# An antibody Fv against an MmcQ/YjbR family protein

The binder covered several strands, their neighbouring loops and part of a helix on an MmcQ/YjbR family DNA-binding protein from the Terrabacteria group. This surface mixed aromatic side chains with acidic and basic ones.

Target: MTYERFRRLCLAQPEAEQVETWGEATFRVRGRIFAIASPEGQSVSLKASLDDQAGLVAMDPKTFSPSAYTGRFGWVRVRLAGLGVELGEKLVRNAWERTAPRRLVGQNARRR

Starting Fv: VH: EVQLVESGGGLIQPGGSLRLSCVVSGFTVSSYPMSWIRQAPGKGLEWVSVILRSGRTYYADSVKGRFTISRDSSQNTLYLQMNSLRAEDTAVYYCARVFVIIDAWGQGTLVTVSS VL: DIQMTQSPSPLSASVGDRVTITCQASQDISADVNWYQQKPGKAPKLLIHDAIDLAAGVPSRFSGSGSGTDFTFTISSLQPEDIATYYCQQLYKNTLTFGGGTKVEIK

Predicted starting complex, target first:
């Protein structure tokens, strides 16, 4: 997918906002970061678990790798050109759910 | 493997100048925000400067106007030019790869500013 | 510059004690706080990212909390290997500041 499509997926999450931090786009919920991207970058980083990171890397090591910055926290680096829209939506939603307060996750589930 | 190796520290008189180097490997120096962080003997950590991927630079107030951070992608090296050195600049200087966290550090190089 | 006021410094406690270290930022910095452990002669080690997230391999007795201006780092049961100096570090927008550090010692 494109960077602009990825950006829109992040901002579609409840209470998501984009904040520039040290020249990088960060996507946050209630101030906490769930995704990191550069507007000029071909890759992004998404919050996940160590188990999910390992599974994604094993499935497609050309598209997925441990994040250089936050790989020790289970973050996954994603090459956008190799990322399909359906998987991208799931990964962005999971990153948001792992980051958002439990109340907000529960409220979002009731709305749907 | 990510490595950062600082060099260029030493003993210098007040008012002198010194250039620190940090050769990096396992990544390209221009692909990440890079920082200098110092620690005076027996004291806490103090951030000195950063160069962003864009090339924009920021400095702590204590060094602004005296220190200059730069990089050379062809040599994969980060630099800190230190001018008008003062006794309070005495510290171990660390090269660091920084974004959201400080995720990699060098071993440090000692700068001593003394008469 | 954003100032980070860290307390207490120093701190003395017994093995098994709950240890609490606080950092107060001079302005709202959201959740942009990390916590580092530094042992003598070694580079600092990242323990906690984004105020609350533990790094892989960090024991679960370490925890972080807070947002805005007030942040807390806790060791639920102090162990002998936890003797170190602990630093909070803010990374809000384009600035970076460390707290003054808290040296944790065994009584």
């Amino acid at each position: 997918m494109t960077y602009e499509r990825f950006r829109r997926l992040c901002l579609a999450q409840p209470e998501a906002e984009q904040v520039e931090t040290w020249g990088e786009a960060t996507f946050r919920v209630r101030g906490r970061i769930f995704a990191i991207a550069s507007p000029e970058g071909q890759s992004v980083s998404l919050k996940a678990s160590l188990d999910d990171q390992a599974g994604l890397v094993a499935m497609d090591p050309k598209t997925f790798s441990p994040s250089a910055y936050t790989g020790r926290f289970g973050w996954v680096r994603v090459r956008l050109a190799g990322l399909g829209v359906e998987l991208g939506e799931k990964l962005v939603r999971n990153a948001w759910e792992r980051t958002a307060p439990r109340r907000l996750v529960g409220q979002n589930a009731r709305r749907r | 493997e990510v490595q950062l190796v600082e060099s260029g520290g030493g003993l210098i008189q007040p008012g002198g100048s010194l250039r620190l180097s940090c050769v990096v490997s396992g990544f390209t120096v221009s692909s990440y925000p890079m920082s200098w962080i110092r620690q005076a003997p027996g004291k806490g950590l103090e951030w000195v400067s950063v160069i962003l991927r864009s090339g924009r630079t920021y400095y702590a107030d204590s060094v602004k106007g005296r220190f200059t951070i730069s990089r050379d992608s062809s040599q994969n090296t980060l630099y800190l030019q230190m001018n008008s050195l003062r006794a309070e600049d005495t510290a171990v200087y660390y090269c660091a790869r920084v974004f959201v966290i400080i995720d990699a550090w060098g071993q440090g190089t000692l700068v001593t500013v003394s008469s | 510059d954003i100032q980070m006021t860290q307390s207490p410094s120093p701190l003395s406690a017994s093995v098994g004690d709950r240890v609490t270290i606080t950092c107060q930022a001079s302005q709202d910095i959201s959740a942009d706080v990390n916590w580092y452990q530094q042992k003598p002669g070694k580079a600092p080690k990242l323990l906690i990212h984004d105020a609350i997230d533990l790094a892989a391999g960090v024991p679960s007795r370490f925890s972080g909390s807070g947002s805005g201006t007030d942040f807390t780092f806790t060791i639920s049961s102090l162990q002998p290997e936890d003797i170190a100096t602990y630093y909070c570090q803010q990374l809000y927008k384009n600035t970076l500041t460390f707290g003054g550090g808290t040296k944790v010692e065994i009584k």

All structures and effects on binding came from calculation, not experiment. Binder residues carry H: or L: for the heavy or light chain, each numbered sequentially, and target residues have no prefix.

## Around F73, Y69 and W22

Candidate 1 changed D to L at position L:53 and A to I at L:55. The aspartate had formed salt bridges with R32 and K47, and the alanine had rested on F73. The pair was predicted to impair binding, so the starting design remained the current lead. The leucine only grazed K47 and F73, the isoleucine found no stable partner, and L:L46 and L:H49 left F73. Lost charge pairing and added bulk may both have mattered.

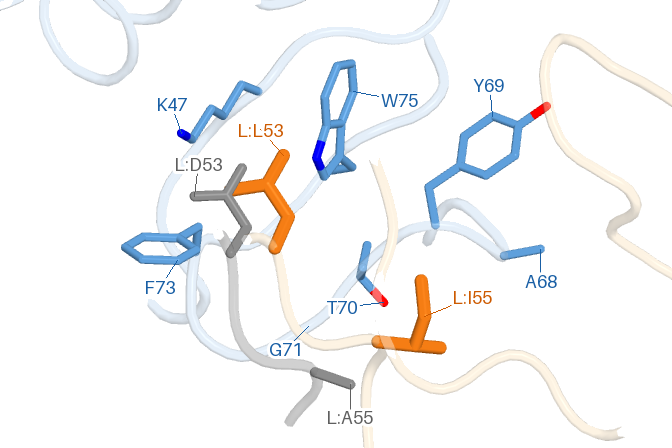
D to L at L:53 and A to I at L:55 near K47 and F73, with old side chains gray, new ones orange and target residues blue. Here and below, any dashes link polar atoms that lie close in one sampled model; the description keeps to bonds found in a majority of the models.

Candidate 2 changed P to F at position H:33 and V to T at H:98, both previously against W22. It was superior by the score and became the current lead. Both new residues kept W22 and made backbone hydrogen bonds to Y69, while H:F33 also reached E24. Broader packing and polar anchoring probably helped, though neither mutation was tested alone.

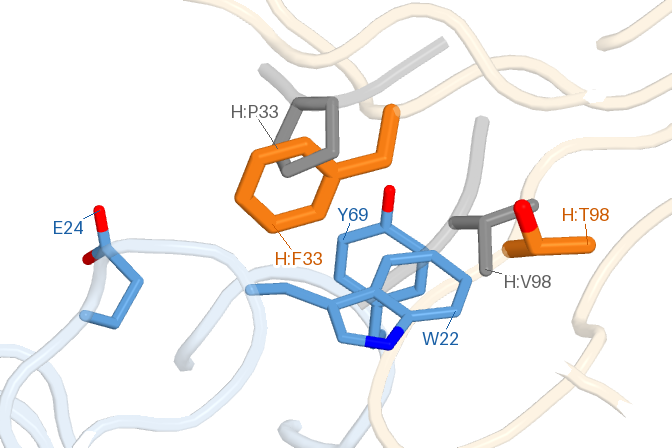
P to F at H:33 and V to T at H:98, with W22, E24 and Y69.

Candidate 3 changed S to N at position H:35 and T to L at H:98. The serine had skimmed W22, while the threonine had engaged W22 and Y69. It was expected to be a much weaker binder and was dropped. Both replacements lay against W22, but the H:98 hydrogen bond to Y69 disappeared, as did the backbone pairing of L:K93 with W22. Larger residues may have crowded the tryptophan's pocket.

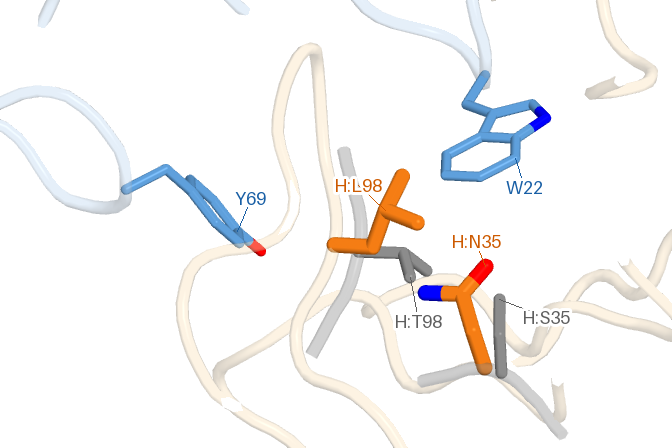
T to L at H:98 and S to N at H:35, with W22 and Y69.

Candidate 4 reverted F to P at position H:33 and changed A to G at L:55. The phenylalanine had contacted W22, E24 and Y69, and the alanine F73. It was inferior by the score and was set aside. Proline retained only W22, and glycine scarcely reached F73. Proline's lack of an amide hydrogen plausibly explained the lost bond to Y69.

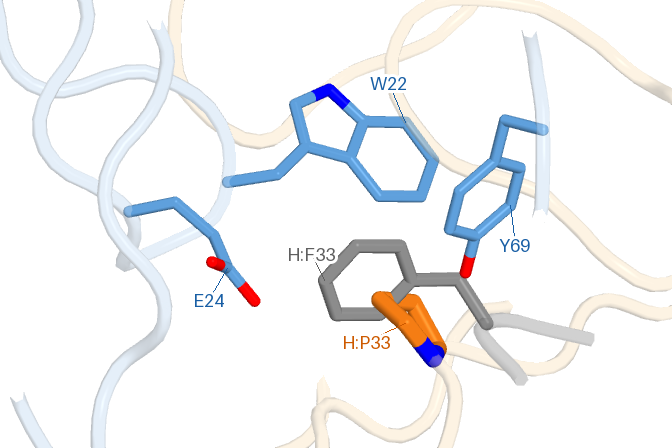
F to P at H:33, with W22, E24 and Y69.

Candidate 5 changed D to Y at position H:103, which had touched Y69, and H to L at L:49, a framework position against F73. The mutations were predicted to impair binding and were not kept. They added contacts with A68 and T70, respectively, but H:F33 lost its bond to Y69 and H:I101 left F73. The new packing may have displaced more useful interactions.

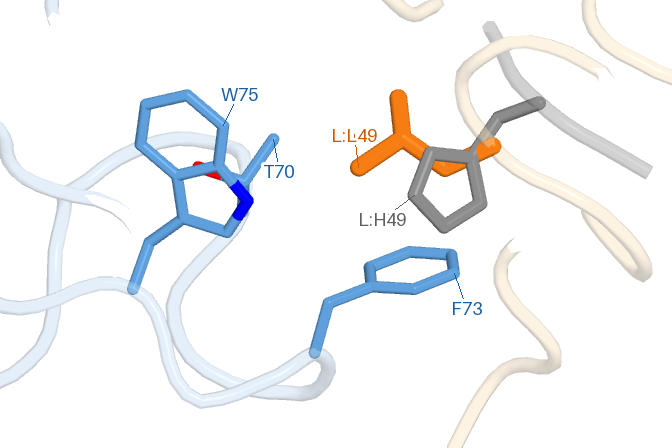
H to L at L:49, with T70, F73 and W75.

## The charged surface around R32

Candidate 6 changed S to R at position L:30 and I to R at L:52, whose original residues had lain against G31 and R32, respectively. It was expected to be a stronger binder and became the current lead. L:R30 kept G31 and formed a salt bridge with E17, while L:Y92 gained V19. These gains perhaps outweighed any repulsion from placing L:R52 against the similarly charged R32.

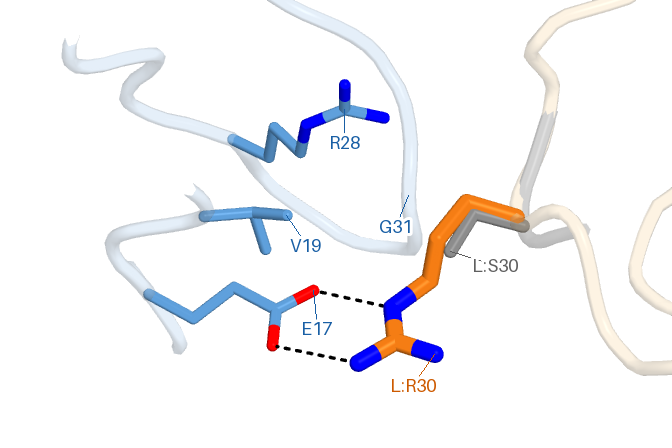
S to R at L:30, with E17, V19, R28 and G31.

Candidate 7 changed T to Y at position H:98, which had engaged W22 and Y69, and D to I at L:50, a salt-bridge partner of R32. It was far inferior by the score and was discarded. Tyrosine packed and hydrogen-bonded with W22 but lost Y69, while isoleucine held R32 only through a backbone hydrogen bond. Excess bulk at H:98 and lost charge at L:50 were both plausible causes.

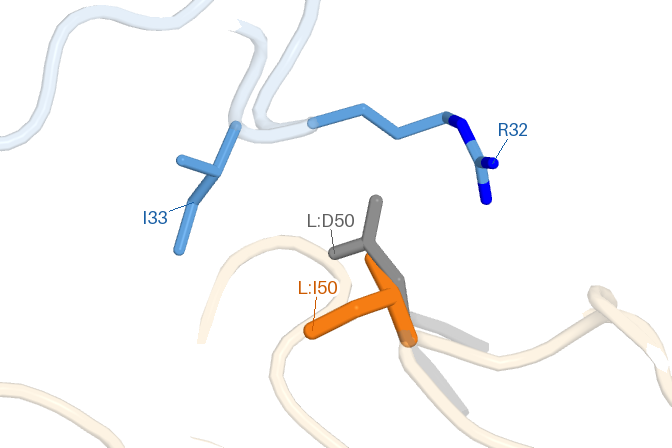
D to I at L:50, with R32 and I33.

## The W22 pocket and neighbouring Y69

Candidate 8 changed L to F at position H:52, which had packed against W22, and L to I at L:91, which had brushed T21 and W22. Predicted binding was essentially unchanged, and the current lead stayed. Phenylalanine preserved the W22 packing, and isoleucine made a backbone hydrogen bond to W22. This side of the pocket seemed tolerant of hydrophobic exchanges.

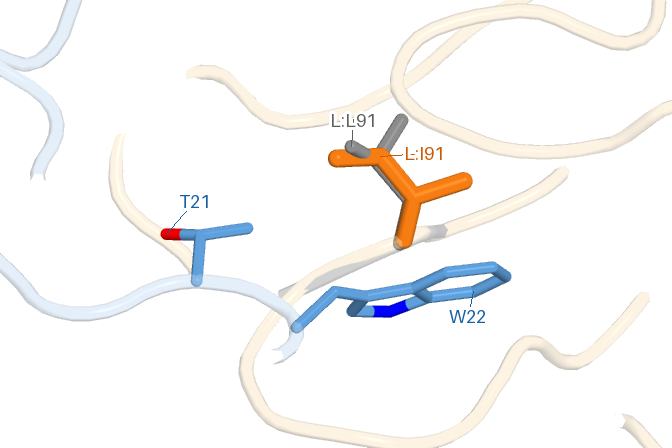
L to I at L:91, with T21 and W22.

Candidate 9 changed Y to D at position H:32 and F to V at H:99. The tyrosine had covered A68 and Y69, and the phenylalanine had spanned T21, W22, E24, I36 and Y69. The pair was predicted to impair binding severely and was rejected. Aspartate merely grazed A68, valine kept only Y69, and H:F33 and H:T98 lost their bonds to Y69. The rings had probably both filled space and steadied nearby backbone.

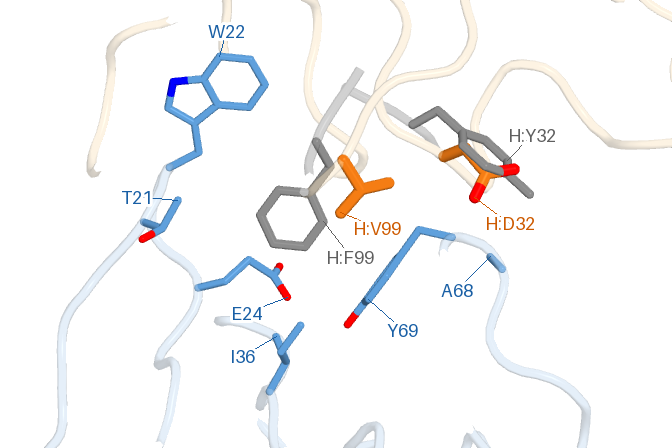
F to V at H:99 and Y to D at H:32, with T21, W22, E24, I36, A68 and Y69.

Candidate 10 changed S to D at position H:35 and L to P at L:96. The serine had touched W22 lightly and the leucine more firmly. A much weaker binder was expected, so neither mutation was retained. Aspartate made no lasting target contact, and proline hardly reached W22. An unpaired charge beside a loosened hydrophobic pocket was a likely cost.

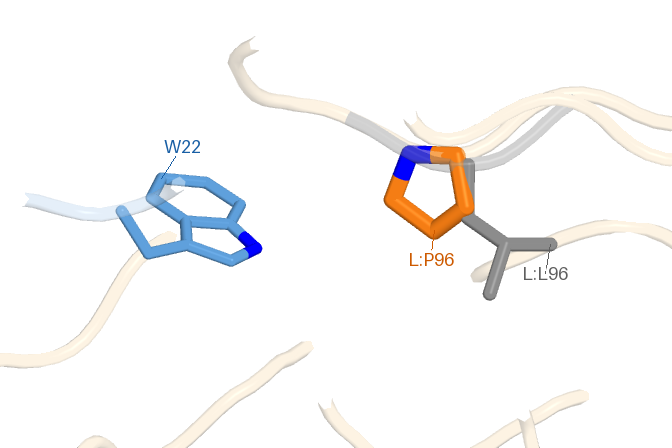
L to P at L:96, with W22.

Candidate 11 changed L to D at position H:52 and K to G at L:93. The leucine had lain against W22, and the lysine's backbone had hydrogen-bonded to it. This candidate was inferior by the score and went no further. Both replacements made only glancing contacts. Aspartate presumably suited the indole ring poorly, and glycine may have made the loop too flexible.

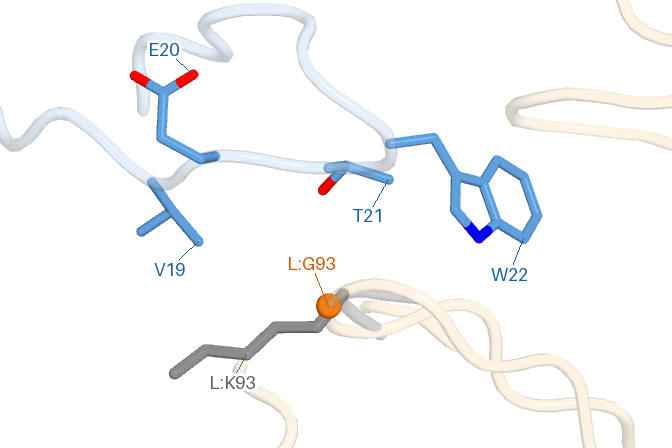
K to G at L:93, with V19, E20, T21 and W22.

## From R28 across E24 to Y69

Candidate 12 changed D to S at position L:32, which had formed a salt bridge with R28, and A to G at L:55, which had contacted F73. It was predicted to improve binding and became the current lead. Serine hydrogen-bonded to R28, while glycine only skimmed F73. L:R30 packed against E17, L:A31 met G31, and L:D50 exchanged its R32 salt bridge for a hydrogen bond to the I33 backbone. The smaller serine may have let the light chain settle closer. The glycine had also appeared in candidate 4, and its own effect remained unclear.

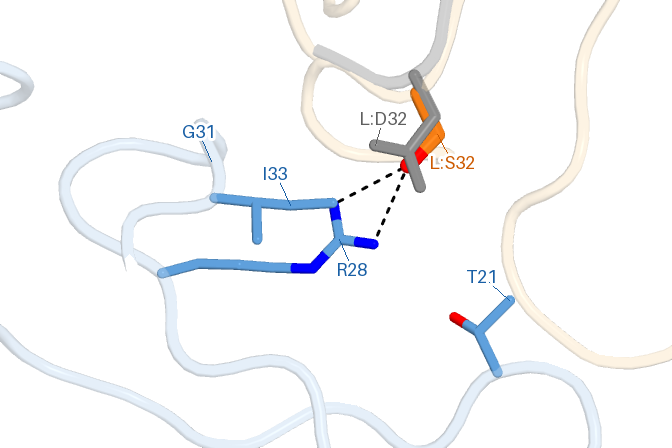
D to S at L:32, with T21, R28, G31 and I33.

Candidate 13 changed R to H at position H:53, the salt-bridge partner of E24, and I to A at H:101, which had rested on Y69 and F73. By the score it was far inferior, and it was dropped. Histidine made only faint contacts, alanine made no steady ones, and H:F33 and H:T98 lost their bonds to Y69. Both replacements were probably too short, and histidine would also be largely uncharged.

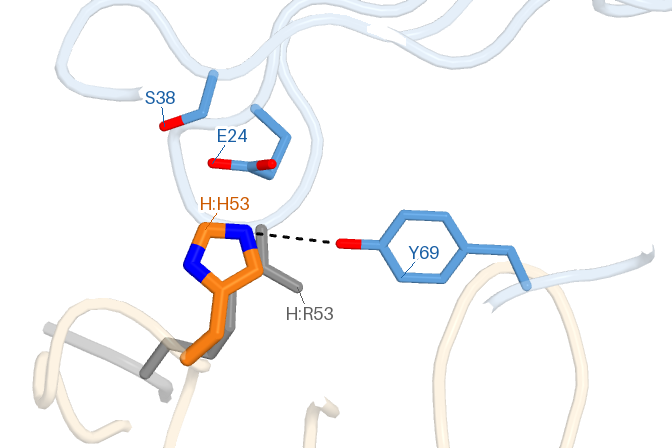
R to H at H:53, with E24, S38 and Y69.

Candidate 14 changed F to Y at position H:99, which had touched T21, E24, I36 and Y69, and S to P at L:32, which had bonded to R28. It was expected to be a far weaker binder and was not adopted. Tyrosine kept that packing and added hydrogen bonds to E24 and the T21 backbone. Proline met I33 instead of R28, and L:R30 lost its packing on E17 and G31. Proline may have distorted its loop, or burying the hydroxyl may have cost more than its bonds returned.

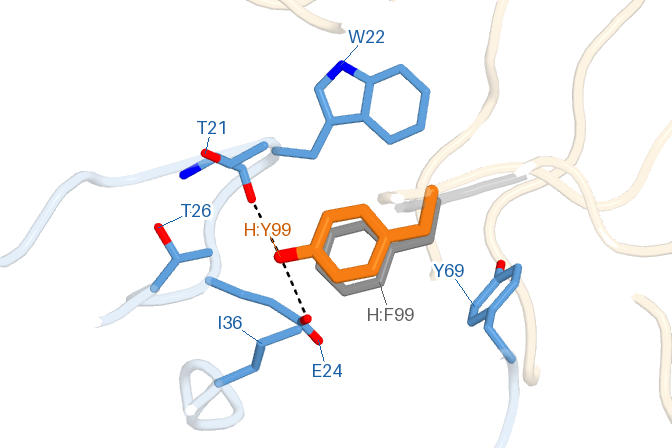
F to Y at H:99, with T21, W22, E24, I36 and Y69.

Candidate 15 changed T to L at position H:98, which had engaged W22 and Y69, and D to L at L:53, which had paired with R32 and K47. It was predicted to impair binding greatly, and the current lead stood. H:L98 kept W22 but lost the Y69 bond, and L:L53 only brushed K47. These losses echoed candidates 1 and 3, suggesting that both sites preferred their polar residues.

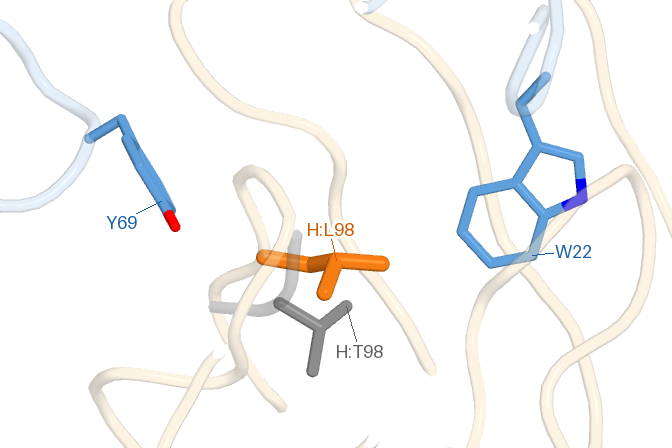
T to L at H:98, with W22 and Y69.

## The whole interface

Candidate 12 was the best design and was expected to be a much stronger binder than the start. It carried the new residues H:F33, H:T98, L:R30, L:S32, L:R52 and L:G55.

Final Fv: VH: EVQLVESGGGLIQPGGSLRLSCVVSGFTVSSYFMSWIRQAPGKGLEWVSVILRSGRTYYADSVKGRFTISRDSSQNTLYLQMNSLRAEDTAVYYCARTFVIIDAWGQGTLVTVSS VL: DIQMTQSPSPLSASVGDRVTITCQASQDIRASVNWYQQKPGKAPKLLIHDARDLGAGVPSRFSGSGSGTDFTFTISSLQPEDIATYYCQQLYKNTLTFGGGTKVEIK

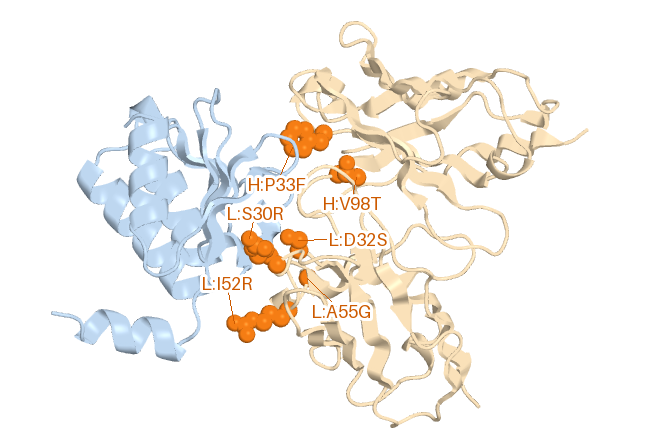
The final complex, with the target pale blue, the binder pale orange and side chains that differ from the start as orange spheres.

The predictions favored a hydrophobic enclosure for W22, including H:F33, L:L96 and leucine or phenylalanine at H:52, with backbone pairing from L:K93. Around Y69 they favored aromatic H:Y32 and H:F99, hydrophobic H:I101, and a compact threonine at H:98, whose backbone bonded to Y69 alongside that of H:F33. Charged target residues were best met by complementary partners: H:R53 for E24, L:R30 for E17, and L:D50 and L:D53 for the R32 and K47 patch. For R28, a small neutral serine at L:32 sufficed.

Since mutations came in pairs, these individual preferences remained inferences. The predictions favored avoiding bulky residues at H:98, acidic ones in the W22 pocket, proline at L:32 or L:96, and shortened side chains around Y69. They generally favored preserving the backbone bonds to W22 and Y69 over adding contacts at their expense.